# Shaping a minibinder against a clostridial sigma factor

The surface covered here belongs to a Sigma-70 family RNA polymerase sigma factor from Clostridium, possibly a single domain of it. It comprises a helical stretch and adjoining loop, together with the helix that ends the chain. The binder is a helical protein of 82 residues. Every structure and outcome below is computed, and none is measured.

Target sequence: MDKDSFRKTERMLYNYFKKNKIIQHKHNLINILNKRIEEIEEDIKKTNVRIDYDLQATPGGERVQTSSTGTSYAERAIIKAIENLEKEKTDKQQQILNIKSYIAELEEESSSIECNIGMLNEEDKKFIELKYGKELSVEEVGSEMGMCRSVAYDKRKELVNNIMIWNEIIK

Starting binder: MGEFRRRARRLNDIADLHGLFIEVAEAFLETGDLELMEIMIEINEAIVEKLRDKIPPQYLRMHRRAVEKLRRRREAARAAQQ

The two are predicted to dock like this:
Amino acid sequence: MDKDSFRKTERMLYNYFKKNKIIQHKHNLINILNKRIEEIEEDIKKTNVRIDYDLQATPGGERVQTSSTGTSYAERAIIKAIENLEKEKTDKQQQILNIKSYIAELEEESSSIECNIGMLNEEDKKFIELKYGKELSVEEVGSEMGMCRSVAYDKRKELVNNIMIWNEIIK
Amino acid sequence: MGEFRRRARRLNDIADLHGLFIEVAEAFLETGDLELMEIMIEINEAIVEKLRDKIPPQYLRMHRRAVEKLRRRREAARAAQQ
């Protein structure tokens, strides 16, 4: 198996154990973006009220033609301001969708990793938990489990390769 | 090849059956022998059948999906040999 697939699989294992922390962080980002969207929506609402008030207060409906479109310069400036707010709102909504998509991918990957771990014997589960959950070095895992250095490196390679093989066959 | 099938029939523990699946899958990736693919299907069916009430439903669905994907891969490989 190639080195890129090995590193990808190790990244999936690290992410599995950090899933709750990552998802909590991503939900906090969504909350911040939603708050910004609410502010934008309120600003659009206030700006539309100002447009309605100005039109009602204009006596006789007179317009000063300051552009080729027939719209006053002041009305065009307000419309452009609303347009810019709508663009920012759309950008924030897209960021939220991208974050939700990432969370869904992380949950799908974590479910696959959880099932693979669940099929391991207890010693191999412990190795995975120490290496990727507690983020110990291979040597530190070996010391914790009573393995010599070479056995610990072979165990990591075996366990990661087995997950890679499963993913390759089932994909 | 007879050895893999004999082991598959004797084993009743999920860790042992999964370990055997990985051995067979590795041999398949090296040789491309479709009989090894049949053995992989048999192992996953054994997990689904023997351990239906002993493993979480999520794991069971994963093994059922694995059987479906392996069958599709087998049919594609048979068609390519035509």
């Amino acid at each position: 198996m190639d080195k890129d697939s090995f590193r990808k699989t190790e990244r999936m294992l690290y992410n599995y154990f950090k899933k709750n922390k990552i998802i909590q962080h991503k939900h906090n980002l969504i909350n911040i973006l939603n708050k910004r969207i609410e502010e934008i929506e309120e600003d659009i609402k206030k700006t539309n009220v100002r447009i309605d008030y100005d039109l009602q207060a204009t006596p006789g409906g007179e317009r000063v033609q300051t552009s080729s479109t027939g719209t006053s310069y002041a009305e065009r400036a307000i419309i452009k301001a609303i347009e810019n707010l709508e663009k920012e709102k759309t950008d924030k909504q897209q960021q939220i969708l991208n974050i939700k998509s990432y969370i869904a991918e992380l949950e799908e990957e974590s479910s696959s990793i959880e099932c693979n771990i669940g099929m391991l014997n207890e010693e191999d589960k412990k190795f995975i938990e120490l290496k990727y959950g507690k983020e110990l070095s291979v040597e530190e895992v070996g010391s914790e489990m009573g393995m010599c250095r070479s056995v610990a490196y072979d165990k990591r390679k075996e366990l990661v390769n087995n997950i890679m093989i499963w993913n390759e066959i089932i994909k | 090849m007879g050895e893999f099938r004999r082991r598959a029939r004797r084993l009743n523990d999920i860790a042992d059956l999964h370990g055997l699946f990985i051995e067979v899958a590795e041999a398949f990736l090296e040789t491309g022998d479709l009989e090894l693919m049949e053995i992989m299907i048999e192992i996953n069916e054994a997990i689904v059948e023997k351990l239906r009430d002993k493993i979480p439903p999520q794991y069971l669905r994963m093994h059922r999906r694995a059987v479906e994907k392996l069958r599709r891969r087998r049919e594609a490989a048979r068609a390519a040999q035509q």

All residues mentioned with numbers above 100 are the target's, and the rest are the binder's. Initially, binder helix 2 lies against Met119 and the stretch from Asn162 to Ile169, helix 3 contributes Met40, and helix 4 reaches from Cys115 to Ile170. Each round edits the best design so far, called the parent sequence, and is compared with it.

## Round 1

How would you describe the impact of R10E/I14L/F28Y/Y59S on binding? Positive, the prediction says, and this becomes the parent sequence.

In helix 2, Leu14 and Tyr28 inherit the contacts with Met119 and Ile169. Ser59 gives up the tyrosine's packing on Cys115 and Gly118, while position 10 stays out of steady contact. Phe21 gains Ile170 and Met62 gains Met119, though Leu29 loses Ile165. Removing a bulky ring may let the helices settle differently, but no edit is tested alone.

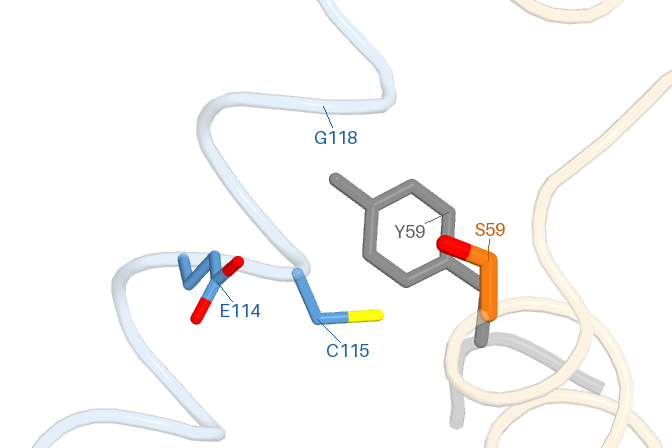
Y59S beside Glu114, Cys115 and Gly118, with the old side chain gray, the new one orange and target residues blue. Only one of the repeated predictions is pictured each time, with dashes for its possible hydrogen bonds; the text follows the consensus of the predictions, so the two can differ.

## Round 2

Does H18R/E26L/Q58D/L70V render the binder less effective at binding the target? Yes, it is predicted to be far less effective.

In the parent sequence, His18 rests against Met119 and Trp166, Glu26 against Ile165 and Leu70 against Ile170, while Gln58 grazes Ser111 and Glu114. The variant has no reliable pose. Losing the histidine's fit or shortening Leu70 could each contribute.

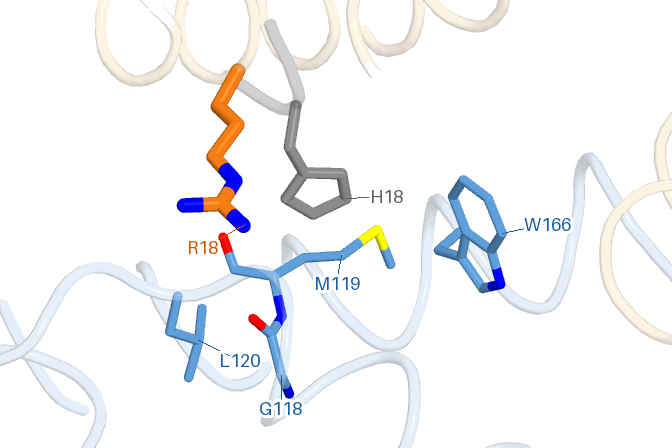
H18R overlaid on the parent pose, near Met119 and Trp166.

## Round 3

Is the interaction with the target likely to be reinforced by L17F/H18L/H63Y/K69M? No, it is likely to be severely undermined.

Leu17 has no steady partner, but the edits also replace both histidines touching Met119 and the lysine lying on Ile170. The resulting complex is too uncertain to show new contacts. Greasier side chains are evidently not enough, even on this largely nonpolar patch.

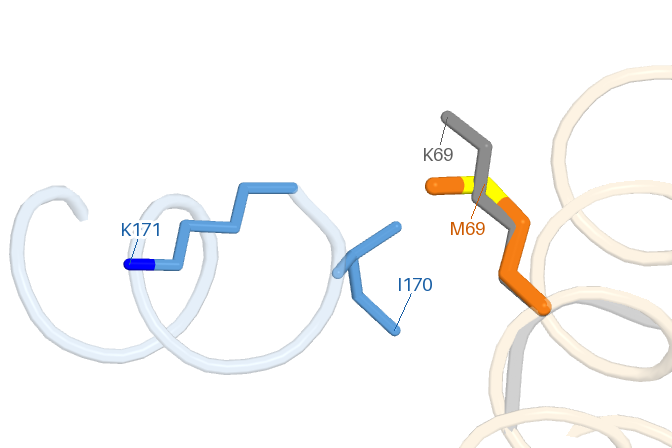
K69M overlaid on the parent pose, beside Ile170 and Lys171.

## Round 4

Is H18L/K69F deleterious to binding of the target? Yes, it is predicted to be highly deleterious.

Again no dependable pose emerges. Leucine lacks the flat ring and polar nitrogens that His18 presents to Met119 and Trp166, and phenylalanine is stiffer than the lysine beside Ile170. H18L recurs from the previous round, which makes it a suspect without proving it responsible.

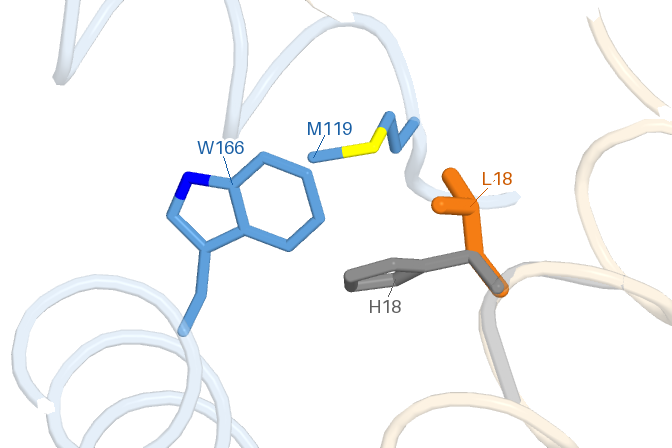
H18L overlaid on the parent pose, with Met119 and Trp166.

## Round 5

Does A25L/Q58E/H63M help or hurt? It hurts badly in the prediction.

Ala25 meets Ile169 with only a methyl group, so leucine may crowd it. Glu58 adds an acid near Glu114, and Met63 replaces a ring on Met119. With no trustworthy placement of the variant, these remain possibilities.

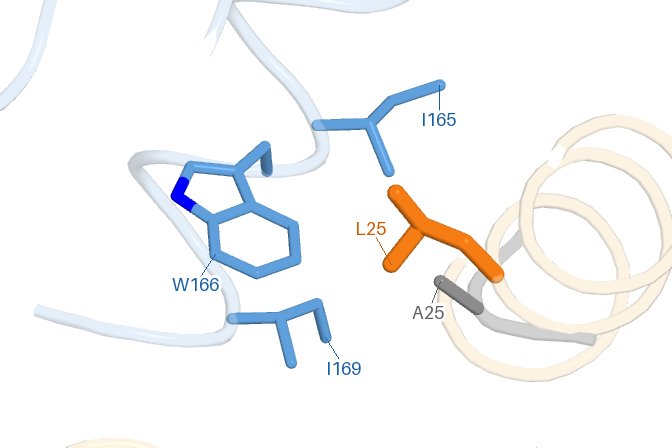
A25L overlaid on the parent pose, among Ile165, Trp166 and Ile169.

## Round 6

If the binder carried A25L/M40Q/L70F/R73S, would its binding to the target get stronger? No, it is expected to weaken sharply instead.

Ala25 and Met40 cradle Ile169, Leu70 touches Ile170, and Arg73 hydrogen-bonds to the backbone of Glu168 and Ile169. The variant cannot be placed with confidence. Glutamine brings polarity to a greasy contact, and serine is probably too short to replace the arginine.

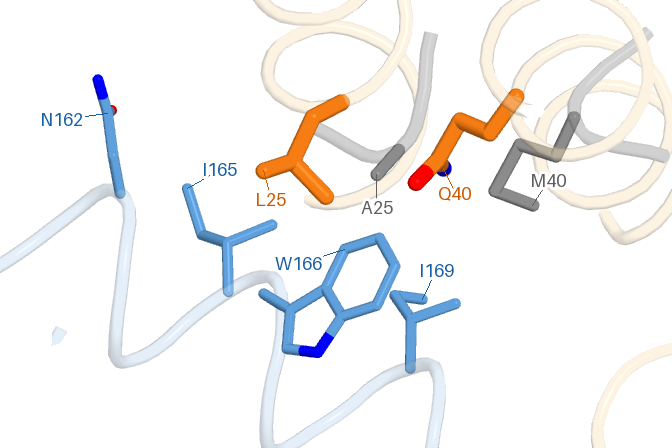
A25L and M40Q overlaid on the parent pose, near Ile165, Trp166 and Ile169.

## Round 7

How would you describe the impact of L14R/A15D/K69R on binding? Strongly negative, most likely.

Arg14 keeps Met119 and adds a hydrogen bond to the Gly118 backbone, Asp15 hydrogen-bonds to Asn121 where alanine only touched it, and Arg69 keeps Ile170. However, Arg14 sits near the positive Lys125, and Met62 loses Met119 and Trp166. Repulsion and lost packing may outweigh the new bonds.

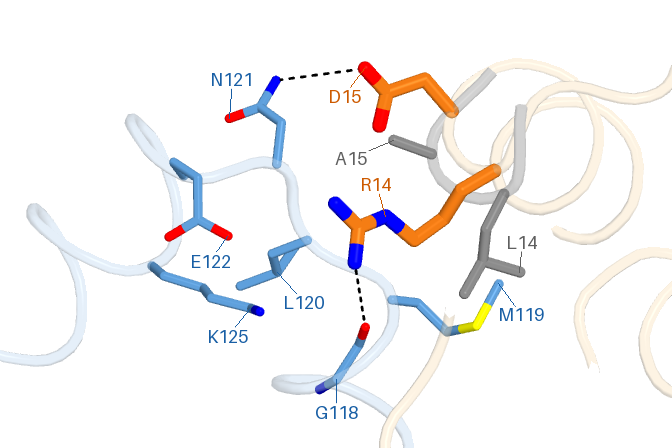
L14R and A15D beside Gly118, Met119, Asn121 and Lys125.

## Round 8

Does A25F/Y28I/A66W/L70W render the binder less effective at binding the target? Yes, much less effective, by the prediction.

Ala25 and Tyr28 flank Ile169, while Ala66 and Leu70 flank Ile170. Large rings at positions 25, 66 and 70 plausibly overfill these close contacts, although no credible pose is available to confirm it.

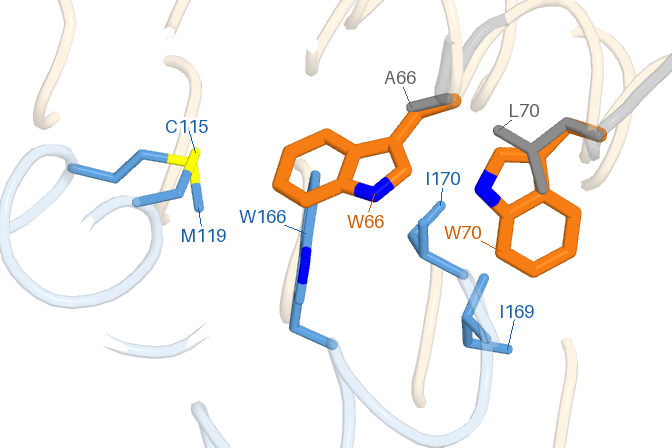
A66W and L70W overlaid on the parent pose, near Trp166, Ile169 and Ile170.

## Round 9

Is the interaction with the target likely to be reinforced by E26K/L60V? Yes, likely reinforced, and this becomes the parent sequence.

Lys26 lies against Ile165 as the glutamate did, and Leu29 regains that same target residue. Position 60, in helix 4, has no steady contact before or after. Lysine's longer hydrocarbon stem may suit the isoleucine, but an indirect effect of Val60 cannot be excluded.

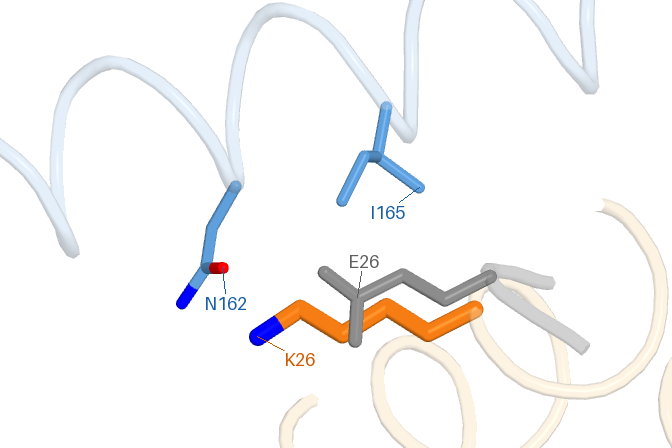
E26K next to Asn162 and Ile165.

## Round 10

Is A25S/N44H/K69P/L70F deleterious to binding of the target? Yes, severely so in the prediction.

The parent contacts at stake are Ala25 with Ile169, Lys69 and Leu70 with Ile170, and a glancing one between Asn44 and Trp166. No convincing pose remains. Proline may disrupt helix 4, and serine, though small, puts a hydroxyl against a nonpolar partner.

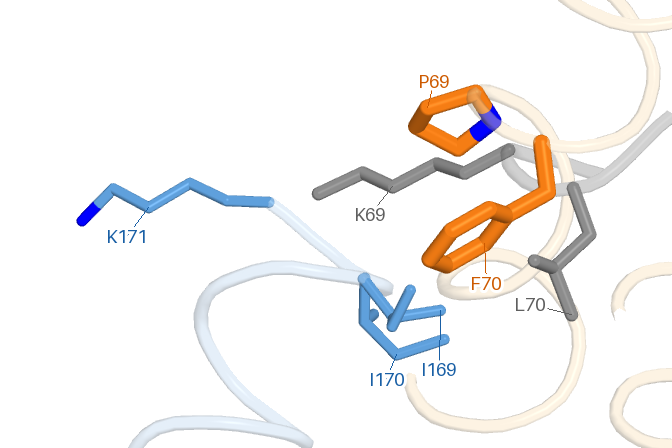
L70F and K69P overlaid on the parent pose, beside Ile169, Ile170 and Lys171.

## Round 11

Does H18R/K26E help or hurt? It is predicted to hurt a great deal.

Arg18 keeps Met119 and hydrogen-bonds to Asn116, but gives up Trp166, which His63 now touches. Glu26 still meets Ile165. Elsewhere, Ala15 loses its packing on Asn121, Leu29 on Ile165 and Arg73 on Ile169. A new hydrogen bond again seems poor compensation for lost packing, though either edit could be responsible.

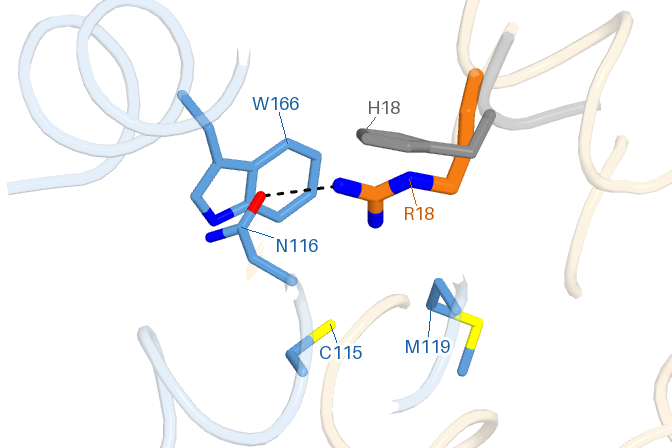
H18R among Asn116, Met119 and Trp166.

## Round 12

If the binder carried A15N/A66G/K69M, would its binding to the target get stronger? Yes, it is predicted to get stronger, and this becomes the parent sequence.

The binder shifts on the target. Asn15 turns simple contact with Asn121 into a hydrogen bond. Gly66 gives up alanine's packing on Trp166 and Ile170, while Met69 keeps Ile170 and also reaches Ser112 and Cys115. Leu14 moves from Met119 to Asn121, Leu29 gains Glu168, Met62 gains Gly118, and His18 largely withdraws.

Glycine may make room for flexible, nonpolar methionine to bridge the target's helices. K69M also appears in round 3, so its value may depend on the accompanying edits.

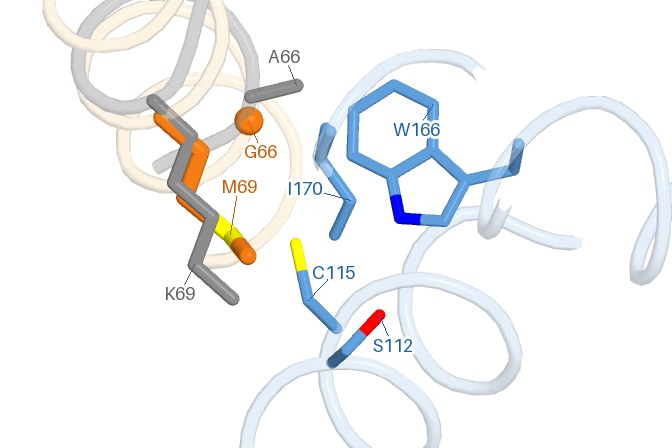
K69M and A66G with Ser112, Cys115, Trp166 and Ile170, the old binder overlaid on the new pose.

## Round 13

How would you describe the impact of H18A/Y28F/H63Y on binding? Very negative, most likely.

His18 now only brushes Met119 and Leu120, Tyr28 rests on Ile169, and His63 on Met119. The variant has no reliable pose, and these contacts do not explain so large a setback.

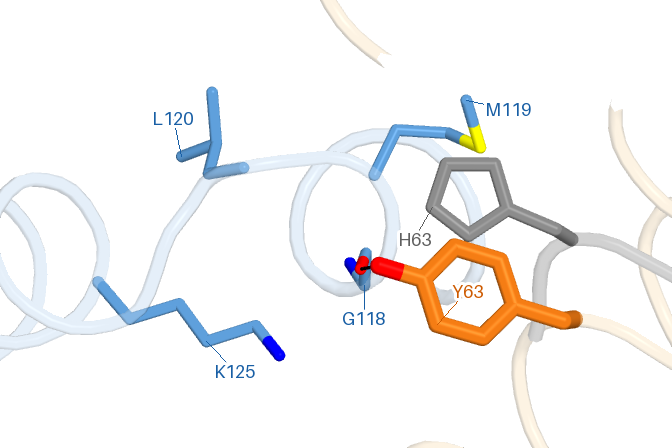
H63Y near Gly118, Met119, Leu120 and Lys125.

## Round 14

Does H63Y/R65L render the binder less effective at binding the target? Yes, it is predicted to be less effective.

Tyr63 keeps Met119 and hydrogen-bonds to its backbone. Leu65 retains Cys115 but cannot make arginine's salt bridge with Glu114 or its hydrogen bond to the Ser111 backbone. Ile22 loses Ile165 and Tyr28 loses Ile169, while Leu29 gains Ile165 and Ser59 bonds to Lys125. Losing the arginine's polar anchor is a plausible cost.

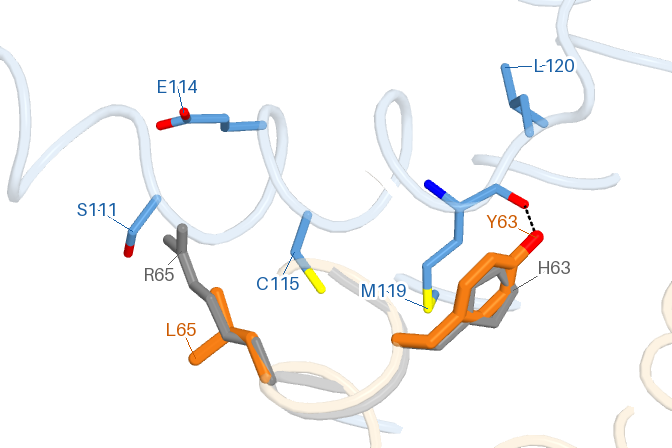
R65L and H63Y with Ser111, Glu114, Cys115 and Met119.

## Round 15

Is the interaction with the target likely to be reinforced by L14H/N15A/S59Y/H63V? No, it is likely to be greatly undermined.

The pose moves. Tyr59 spreads over Glu114, Cys115 and Gly118, and His14 and His18 meet Met119. Yet Ala15 cannot hydrogen-bond to Asn121, Val63 leaves Met119, and Arg65 loses its bond to Ser111. The tyrosine may be propping helix 4 out of position.

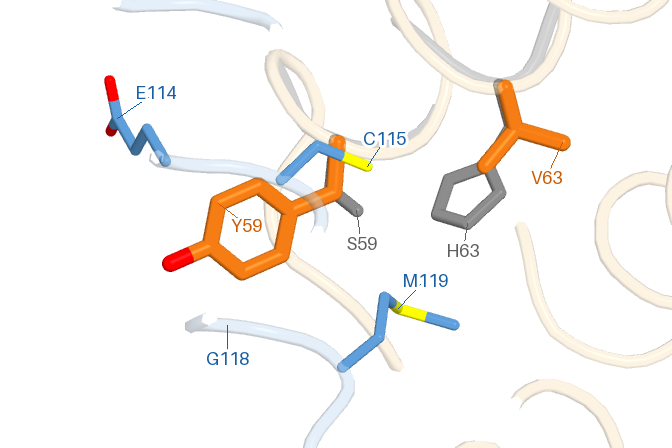
S59Y and H63V near Glu114, Cys115, Gly118 and Met119, the old binder overlaid on the new pose.

## Round 16

Is S59L/R73L deleterious to binding of the target? Yes, it is expected to be very deleterious.

Ser59 only skims Gly118 and Met119, whereas Arg73 lies on Ile170 and hydrogen-bonds to the Lys171 backbone. The variant's placement is uncertain, but a leucine side chain cannot supply that bond.

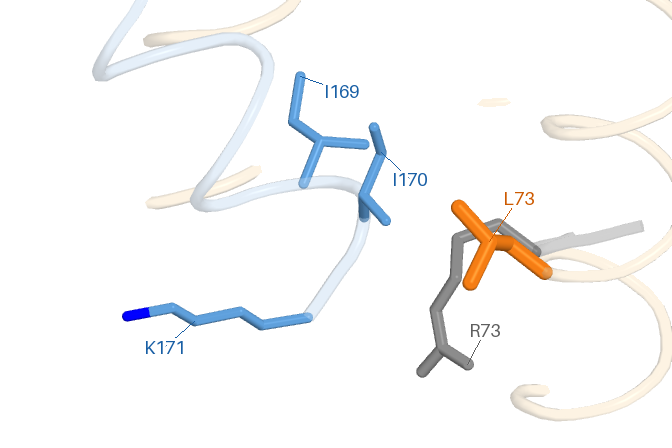
R73L beside Ile169, Ile170 and Lys171.

## Round 17

Does L14I/S59A help or hurt? It hurts considerably, according to the prediction.

The binder shifts, with Ile14 on Met119 instead of Asn121 and Ala59 just grazing Cys115. His18 returns to Met119 and Trp166, but Asn15 loses its hydrogen bond, Ala25 loses Ile169 and Leu29 loses Glu168. Even conservative edits seem able to unseat this pose, and size alone cannot explain the preference at position 59.

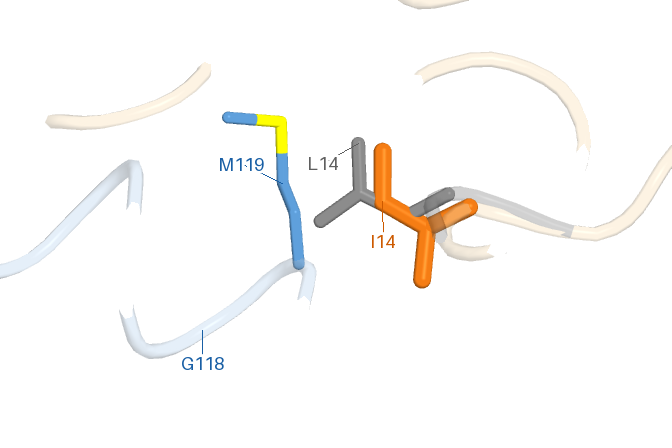
L14I near Gly118 and Met119, the old binder overlaid on the new pose.

## Round 18

If the binder carried N15Q/R65H, would its binding to the target get stronger? No, it is predicted to weaken greatly instead.

The longer Gln15 still touches Asn121 but hydrogen-bonds to the Leu120 backbone. His65 abandons Ser111, Glu114 and Cys115, merely brushing Ile170 and Lys171. As the pose shifts, Leu14 returns to Met119, Ala25 loses Ile169 and Leu29 loses Glu168. Both polar anchors may depend on side chains of the proper reach.

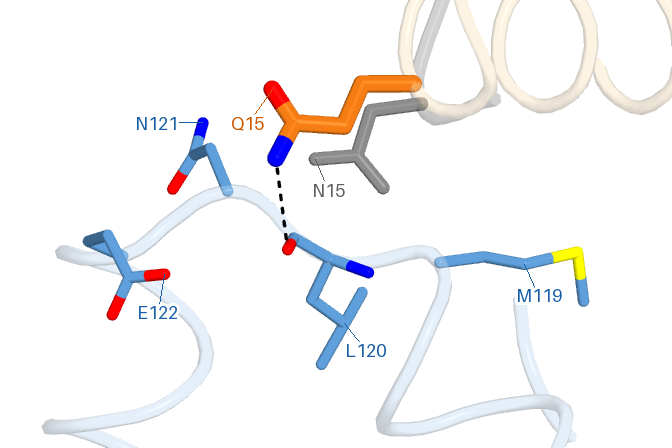
N15Q with Leu120 and Asn121, the old binder overlaid on the new pose.

## What the predictions favor

The best design comes from round 12 and carries R10E/I14L/A15N/E26K/F28Y/Y59S/L60V/A66G/K69M. It has a confidently modelled interface and is predicted to bind far better than the starting binder.

Final binder: MGEFRRRARELNDLNDLHGLFIEVAKAYLETGDLELMEIMIEINEAIVEKLRDKIPPQSVRMHRRGVEMLRRRREAARAAQQ

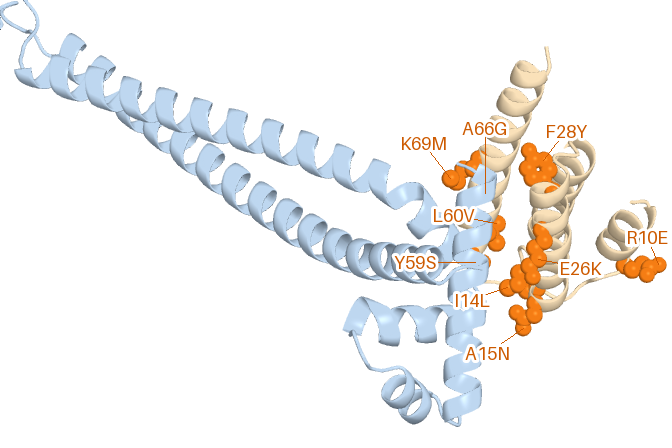
The whole final complex, with the target pale blue, the binder pale orange and side chains that differ from the start as orange spheres.

The predictions favor a closely fitted nonpolar center. Phe21 and Leu70 cover Trp166, Ile22 and the stem of Lys26 meet Ile165, and Ala25, Tyr28, Leu29 and Met40 surround Ile169. Met62 and His63 cover Met119, while flexible Met69, near tiny Gly66, links Cys115 to Ile170.

Around that center, they favor well-placed polar groups: Asn15 for Asn121, with Leu14 alongside, Arg65 for Glu114 and the Ser111 backbone, and Arg73 for the backbone at the target's end.

They disfavor added bulk at positions 25, 66 and 70, proline in helix 4, positive charge near Lys125 and removal of either anchoring arginine. Every variant replacing His18, His63, Ala25, Ser59 or Leu70 also fares worse. Because edits always come in groups, these preferences are inferences, best applied with the whole pose in mind.